# Side-chain swaps in a nanobody against a bacterial MOSC domain

A tryptophan on a surface loop is the landmark of this site on the target, a bacterial MOSC domain-containing protein. Every structure and effect described here is computed, not measured.

Target sequence: MDTAQQVTLAAKKGIVGNANWGGWRQVTIMEKEIWESVTSSLGVTLDPSTRRANLMVSGIELAHSRDKVVSIGGVRIKMVNETAPCNLMEEACPGLEDALKPNWRGGAFGYVIDDGEITVGDDVCWVEEEA

Starting nanobody: QVQLQESGGGVVGPGGSLRLACAFSGRISSILIAAWFRQTPGEERDFVAAIYTSDDYTSYGDFVEGRFTITRDNAKNTVNLQMNFLKPEDTADYYCAAMTRDSRTGEFDYWGQGTQVTVSS

Here is the predicted structure of the unmutated complex.
Amino acid sequence: MDTAQQVTLAAKKGIVGNANWGGWRQVTIMEKEIWESVTSSLGVTLDPSTRRANLMVSGIELAHSRDKVVSIGGVRIKMVNETAPCNLMEEACPGLEDALKPNWRGGAFGYVIDDGEITVGDDVCWVEEEA
Amino acid sequence: QVQLQESGGGVVGPGGSLRLACAFSGRISSILIAAWFRQTPGEERDFVAAIYTSDDYTSYGDFVEGRFTITRDNAKNTVNLQMNFLKPEDTADYYCAAMTRDSRTGEFDYWGQGTQVTVSS
């Protein structure tokens, strides 16, 4: 994961300069609270970039968020499916892969709806769509 | 289970057009993303195009440059790839793929057998 304080999002493409630009997994997101809980329970200190998610966010729950729209700094992202951990997590720390498998704890991916820039500290919230 | 079958491949001159189709059968209501990939011998598969079944949102690999269009035909349970202005470098095996709601990895779980597209001068 490339670490940045500000990133540019482009609708239909993803994060500018990211390796998965123009792919089907335009943005990957991980919950900060989950990462902290898992690393604490394993008794380790691991840099969040170990997960390799594009964005780490707090204050929302990704579990079962399929078809929901999240707003990050005013940029909307449509959530599609979970991003399960791979064996690289187990190589980084024994038990990490298994700890991230349940309930979308490995994160989720989606596609970008709006062009925009987002910055560390921007608000994150679910967008209520017309029912 | 989802089963996929490609058709429409063939030989065409530079600048020509082909239309690929991917027919789905089985638990097709579980499909989240239908996609096309391509592969040349000795290379990794390249992402070509995807369509998201919830809202028909589409995404394309950069090399497509507006030349290809992915569409869905719900009456025929197919996903089609219209390929225009074909170039010799578009020569490859083209595969359709599906990601379903049951996918635990967020990867494409189901793949067709491929259809060959050859663009020759």

Numbering runs sequentially along each chain, not by an antibody scheme. The tryptophan, target Trp24, lies against the nanobody's Phe37, Phe47 and Phe108. Nearby target strands present Val80, Phe109 and Tyr111 to the binding loops, CDR1 to CDR3. The starting nanobody is the first working design.

## Round 1: position 54

Glycine goes in place of Ser54, a CDR2 residue that only grazes target Asp67 and Lys78. Predicted binding is essentially unchanged, and serine stays. Glycine makes no lasting contact, so the serine side chain probably contributes little here.

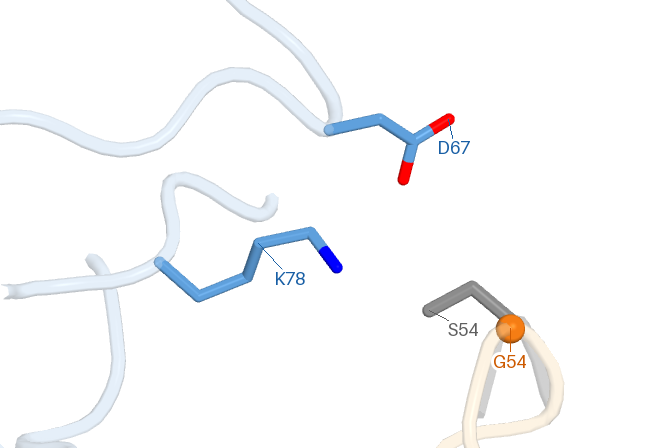
Glycine in place of Ser54 near target Asp67 and Lys78, with the old side chain gray, the new residue orange and the target's residues blue. Dashes in these pictures mark polar contacts in a single prediction; the text counts only contacts that most of the models share.

## Round 2: position 105

In CDR3, aspartate goes in place of Thr105, which brushes target Glu82 and Ala84. The swap is predicted to strengthen binding and joins the working design. Asp105 hydrogen-bonds through its backbone to target Arg25. The backbones of binder Ser103 and Arg104 now bond to target Asn81 and Ala84, respectively, and binder Ile33 reaches Trp24. The gain may come from how the loop settles more than from the added charge.

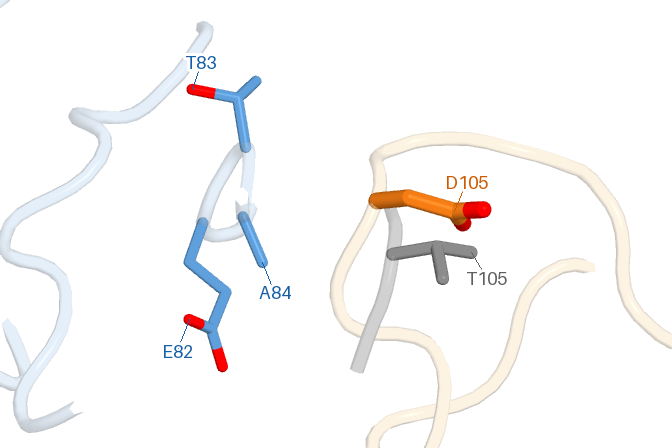
Aspartate in place of Thr105, with target Glu82, Thr83 and Ala84.

## Round 3: positions 52 and 57

Phenylalanine goes in place of both Tyr52 and Tyr57 in CDR2. Tyr52 rests against target Trp24, Val80 and Tyr111 and hydrogen-bonds to the Trp24 backbone. Tyr57 lies against target Lys12 and Tyr111, bonding to Gln26 and the Lys12 backbone.

This variant is predicted to bind better, and both swaps are kept. The rings retain their packing without the hydrogen bonds. Perhaps those bonds do not repay the cost of taking hydroxyls out of water, though neither swap can be credited separately.

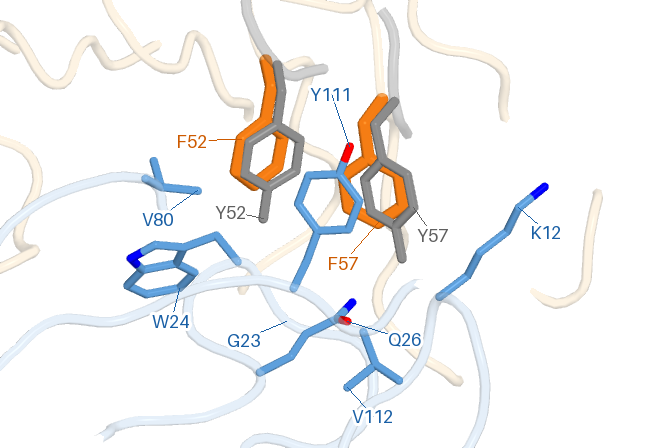
Phenylalanine in place of Tyr52 and Tyr57, with target Lys12, Trp24, Gln26, Val80 and Tyr111.

## Round 4: position 107

Tyrosine goes in place of Glu107, a CDR3 residue salt-bridged to target Arg25. Predicted binding holds level, so glutamate remains. The ring leans on target Trp24 and Arg25, and this packing may offset the lost charge pair.

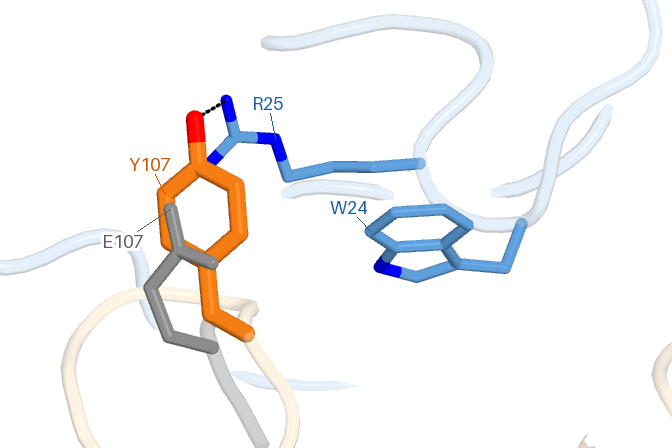
Tyrosine in place of Glu107, with target Trp24 and Arg25.

## Round 5: position 105

Threonine returns in place of Asp105, whose backbone bonds to target Arg25. The prediction hardly moves, and the working design keeps aspartate. Threonine now makes the same backbone bond, suggesting that the negative charge is dispensable in this version of the nanobody.

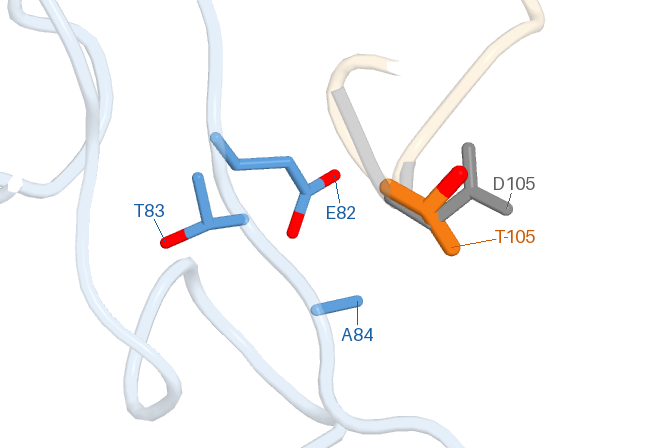
Threonine in place of Asp105, with target Glu82, Thr83 and Ala84.

## Round 6: positions 33 and 106

This round puts proline in place of Ile33 in CDR1 and aspartate in place of Gly106 in CDR3. Ile33 nestles against target Trp24, Val80 and Phe109, while the Gly106 backbone bonds to Trp24.

The pair is predicted to weaken binding greatly and is dropped. The nanobody cannot be placed reliably, so its new contacts are unknown. Proline may disrupt hydrophobic packing, or aspartate may not fit where glycine does.

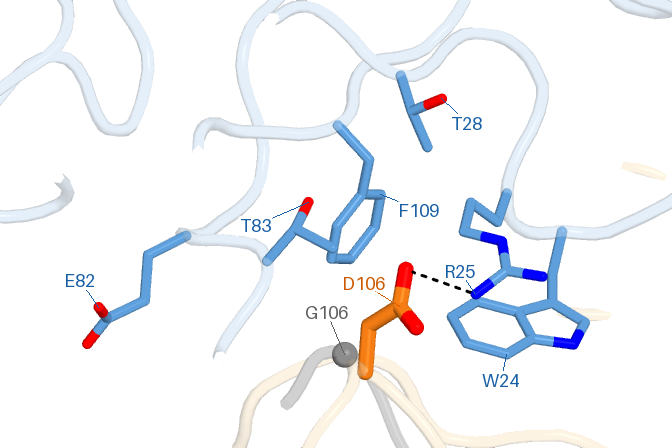
Aspartate in place of Gly106, with target Trp24, Arg25, Glu82 and Phe109.

## Round 7: positions 104 and 105

CDR3 receives glutamine in place of Arg104 and serine in place of Asp105. Arg104 lies along target Glu82, forms a salt bridge with it, and bonds to the backbones of target Ala84 and Lys101. Asp105 has its backbone bond to target Arg25.

The variant is predicted to bind worse and is set aside. Both new residues merely skim the target around Glu82 and Ala84. The loop appears to lose its hold, through either swap or both.

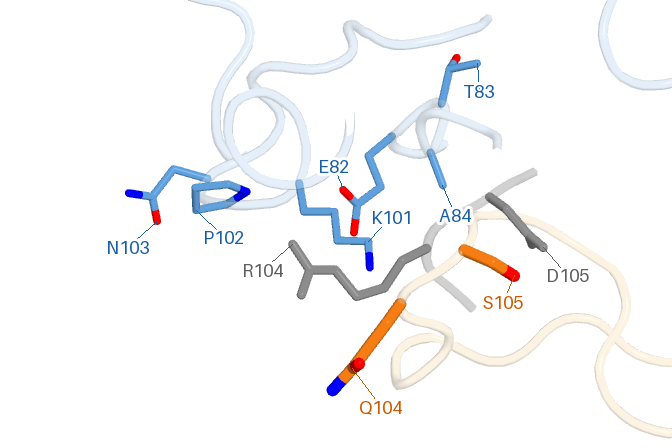
Glutamine in place of Arg104 and serine in place of Asp105, with target Glu82, Thr83, Ala84 and Lys101.

## Round 8: position 55

Glutamate goes in place of Asp55, which ties CDR2 to target Lys78 by a salt bridge and to Tyr111 by a hydrogen bond. Weaker binding is predicted, so aspartate stays. The salt bridge survives and binder Phe57 gains contact with target Gln26, but the Tyr111 bond disappears. Glutamate is probably too long to satisfy both partners.

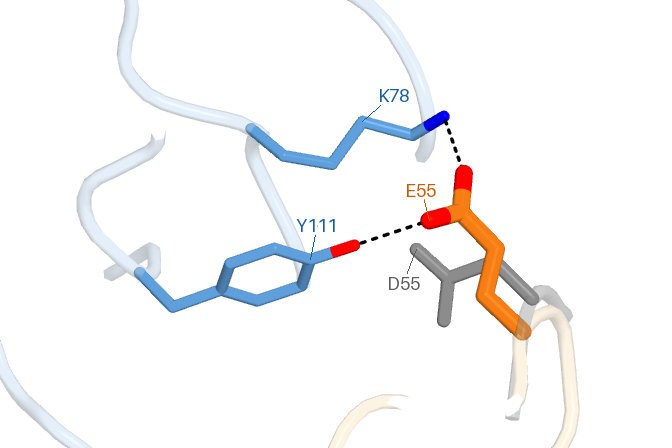
Glutamate in place of Asp55, with target Lys78 and Tyr111.

## Round 9: positions 59 and 108

The swaps are phenylalanine in place of Ser59 in CDR2 and aspartate in place of Phe108 in CDR3. Ser59 bonds to the backbone of target Gly23, and Phe108 sits against Trp24.

The design is predicted to bind far worse, and neither swap is kept. Phe59 meets target Trp24 and Gln26, while Asp108 finds no stable partner. Some contacts appear elsewhere, but binder Phe52 leaves Trp24 and CDR3 loses backbone bonds to target Ala84 and Arg25. Disturbed aromatic packing around Trp24 is a likely cause, and either swap could contribute.

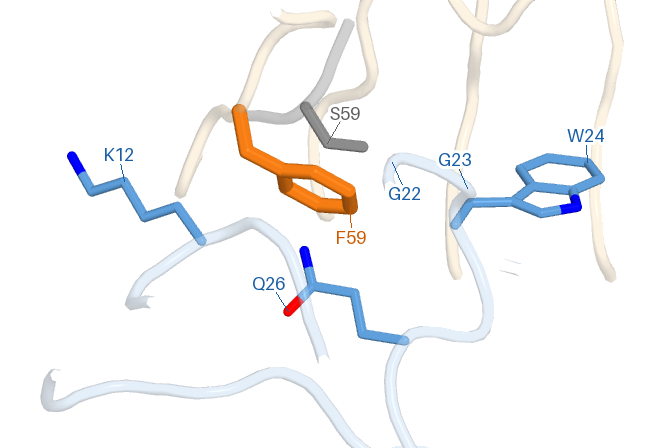
Phenylalanine in place of Ser59, with target Gly23, Trp24 and Gln26.

## Round 10: positions 57 and 104

Alanine goes in place of Phe57, which touches target Lys12 and Tyr111, and tryptophan in place of Arg104, which engages target Glu82, Ala84 and Lys101. Together they are predicted to weaken binding, and the working design stands.

Ala57 retains only Tyr111. Trp104 rests on Glu82 and Ala84 and keeps the Ala84 backbone bond, but lacks the salt bridge and the Lys101 bond. Losing the ring at 57 may be costly, though this round cannot separate the swaps.

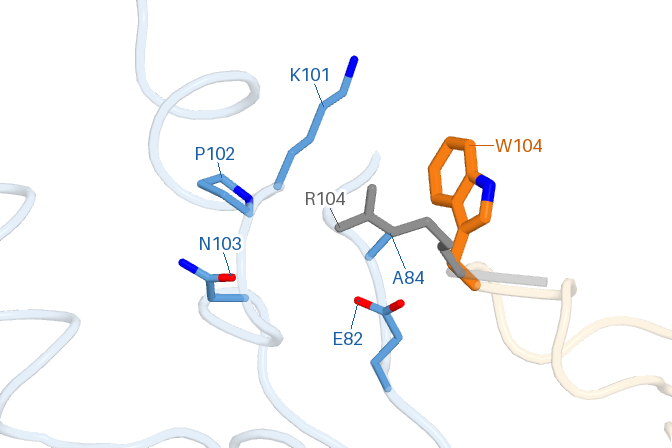
Tryptophan in place of Arg104, with target Glu82, Ala84 and Lys101.

## Round 11: position 105

Isoleucine goes in place of Asp105, still bonded through its backbone to target Arg25. The result is predicted to bind worse and is discarded. Isoleucine touches target Ala84, but the Arg25 bond goes, as do the contacts of binder Ile33, Ser103 and Arg104 with target Trp24, Asn81 and Glu82, respectively, in the last case its packing. A bulkier, nonpolar side chain may unseat the loop.

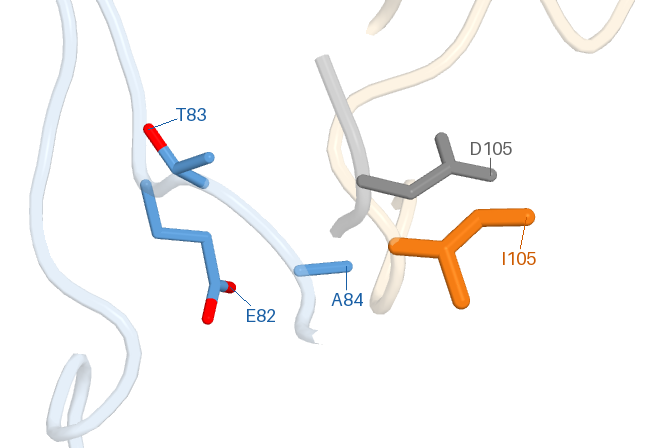
Isoleucine in place of Asp105, with target Glu82, Thr83 and Ala84.

## Round 12: positions 52 and 105

This round tries leucine in place of Phe52, which contacts target Trp24, Val80 and Tyr111, and phenylalanine in place of Asp105, the partner of target Arg25. Much weaker binding is predicted, so both are dropped.

Leu52 no longer reaches Trp24. Phe105 trades the Arg25 bond for contacts with target Glu82, Ala84 and Lys101, while binder Leu32 and Ser103 lose target Asn81. Reduced packing around Trp24, a shifted CDR3, or both may outweigh the contacts gained.

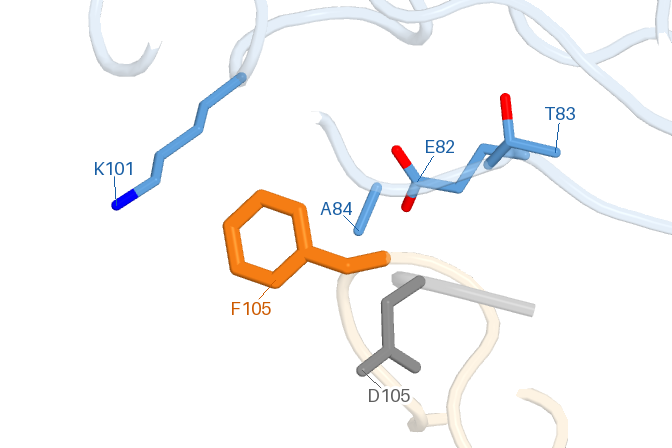
Phenylalanine in place of Asp105, with target Glu82, Ala84 and Lys101.

## Round 13: position 104

Tyrosine goes in place of Arg104, with its salt bridge to target Glu82 and bonds to the Ala84 and Lys101 backbones. The swap is predicted to strengthen binding and is carried forward.

Tyr104 gives up those links and settles against target Ala84 and Cys86. Binder Met99 now reaches target Trp24, binder Asp55 presses against Tyr111, and binder Arg101 takes over from Ser103 in bonding to target Asn81. A ring seems to suit this fairly nonpolar target loop, though the wider adjustments may also help.

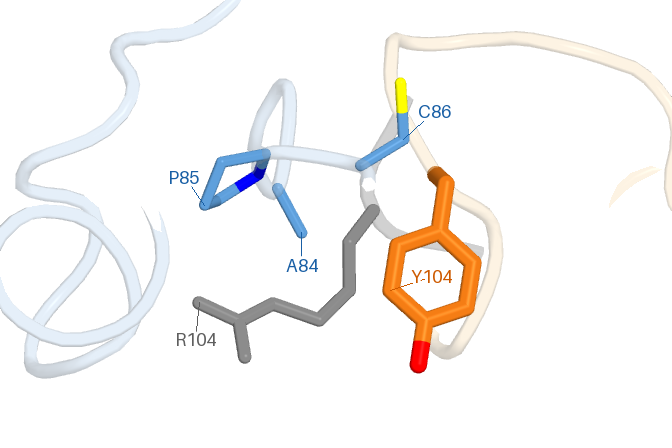
Tyrosine in place of Arg104, with target Ala84, Pro85 and Cys86 and the old binder overlaid on the new pose.

## Round 14: position 101

Lysine goes in place of the binder's Arg101, a CDR3 residue that lies near the likewise positive target Arg66 and bonds through its backbone to target Asn81. Predicted binding is about the same, and arginine stays. Lysine keeps that bond and avoids the close charge, but binder Gly106 loses its bond to target Arg25. These effects may cancel.

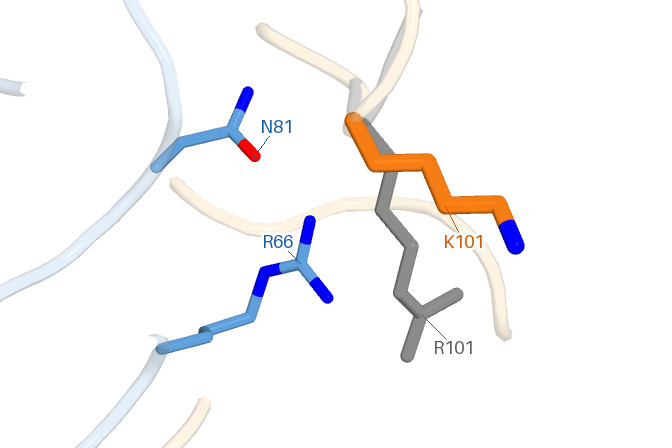
Lysine in place of Arg101, with target Arg66 and Asn81.

## Round 15: position 32

In CDR1, alanine goes in place of Leu32, which leans on target Asn81. This is predicted to weaken binding sharply, so leucine is retained. Alanine has no persistent contact with the target. That local loss hardly explains so large an effect; leucine may also support the shape of the binding loops.

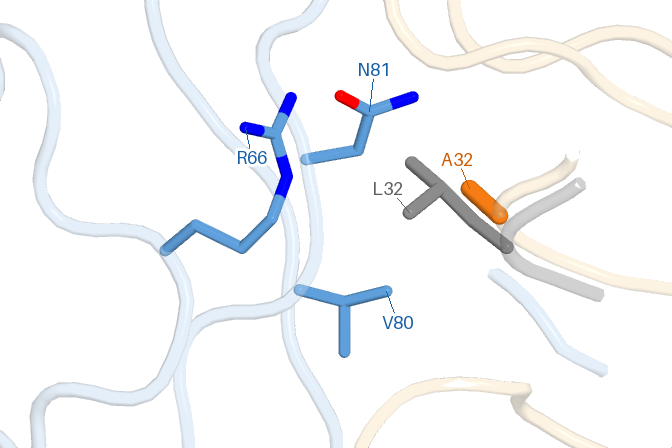
Alanine in place of Leu32, with target Arg66, Val80 and Asn81.

## Round 16: position 59

Valine goes in place of Ser59, which hydrogen-bonds to the backbone of target Gly23. The variant is predicted to bind about equally well and is not adopted. Valine rests against Gly23 instead, while binder Asp55 loses its packing with target Tyr111 and binder Gly106 its bond to Arg25. The serine's hydrogen bond appears replaceable.

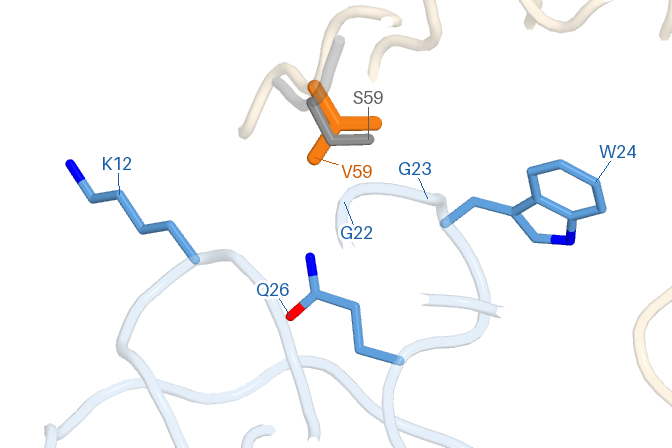
Valine in place of Ser59, with target Gly22, Gly23 and Trp24.

## Round 17: positions 52 and 57

CDR2 takes tyrosine in place of Phe52, which meets target Trp24, Val80 and Tyr111, and leucine in place of Phe57, which meets target Lys12 and Tyr111. The pair is predicted to weaken binding and is not kept.

Both residues keep those partners, Tyr52 regains its bond to the Trp24 backbone, and binder Ser59 adds one to target Gly22. The contacts alone therefore do not explain the decline. A buried hydroxyl at 52 or a poorer fit at 57 could be responsible.

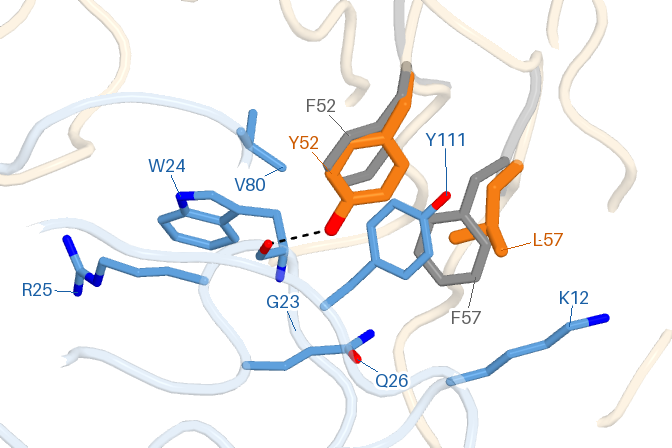
Tyrosine in place of Phe52 and leucine in place of Phe57, with target Lys12, Trp24, Val80 and Tyr111.

## The resulting design

The best design overall is the working design from round 13: QVQLQESGGGVVGPGGSLRLACAFSGRISSILIAAWFRQTPGEERDFVAAIFTSDDFTSYGDFVEGRFTITRDNAKNTVNLQMNFLKPEDTADYYCAAMTRDSYDGEFDYWGQGTQVTVSS

It carries phenylalanine in place of Tyr52 and Tyr57, tyrosine in place of Arg104 and aspartate in place of Thr105. It is predicted to bind far better than the start, with a confidently modelled interface in which Asp105 also forms a salt bridge with target Arg51.

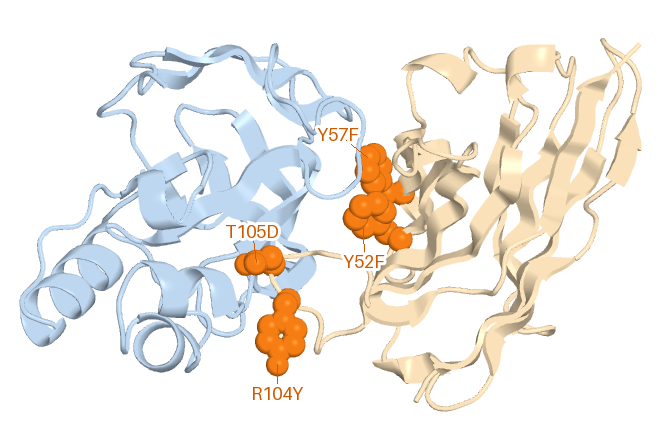
The whole final complex, with the target pale blue, the binder pale orange and side chains that differ from the start as orange spheres.

## What this target wants

The predictions favor a hydrophobic enclosure for target Trp24, built from binder Ile33, Phe37, Phe47, Phe52, Met99 and Phe108 and extending onto target Val80 and Phe109. On the binder, they also favor leucine at 32, phenylalanines together at 52 and 57, and a short aspartate at 55 that reaches both target Lys78 and Tyr111. In CDR3, they favor tyrosine at 104 against target Ala84 and Cys86, with aspartate or possibly threonine at 105. Positions 54, 59, 101 and 107 tolerate the single swaps tried.

The predictions argue against alanine at 32, glutamate at 55 and isoleucine at 105. Paired swaps also warn, less specifically, against removing the rings at 52, 57 or 108, or combining proline at 33 with aspartate at 106. Several hydrogen bonds and salt bridges look exchangeable, provided the packing around Trp24 holds and the CDR3 backbone stays seated on the target.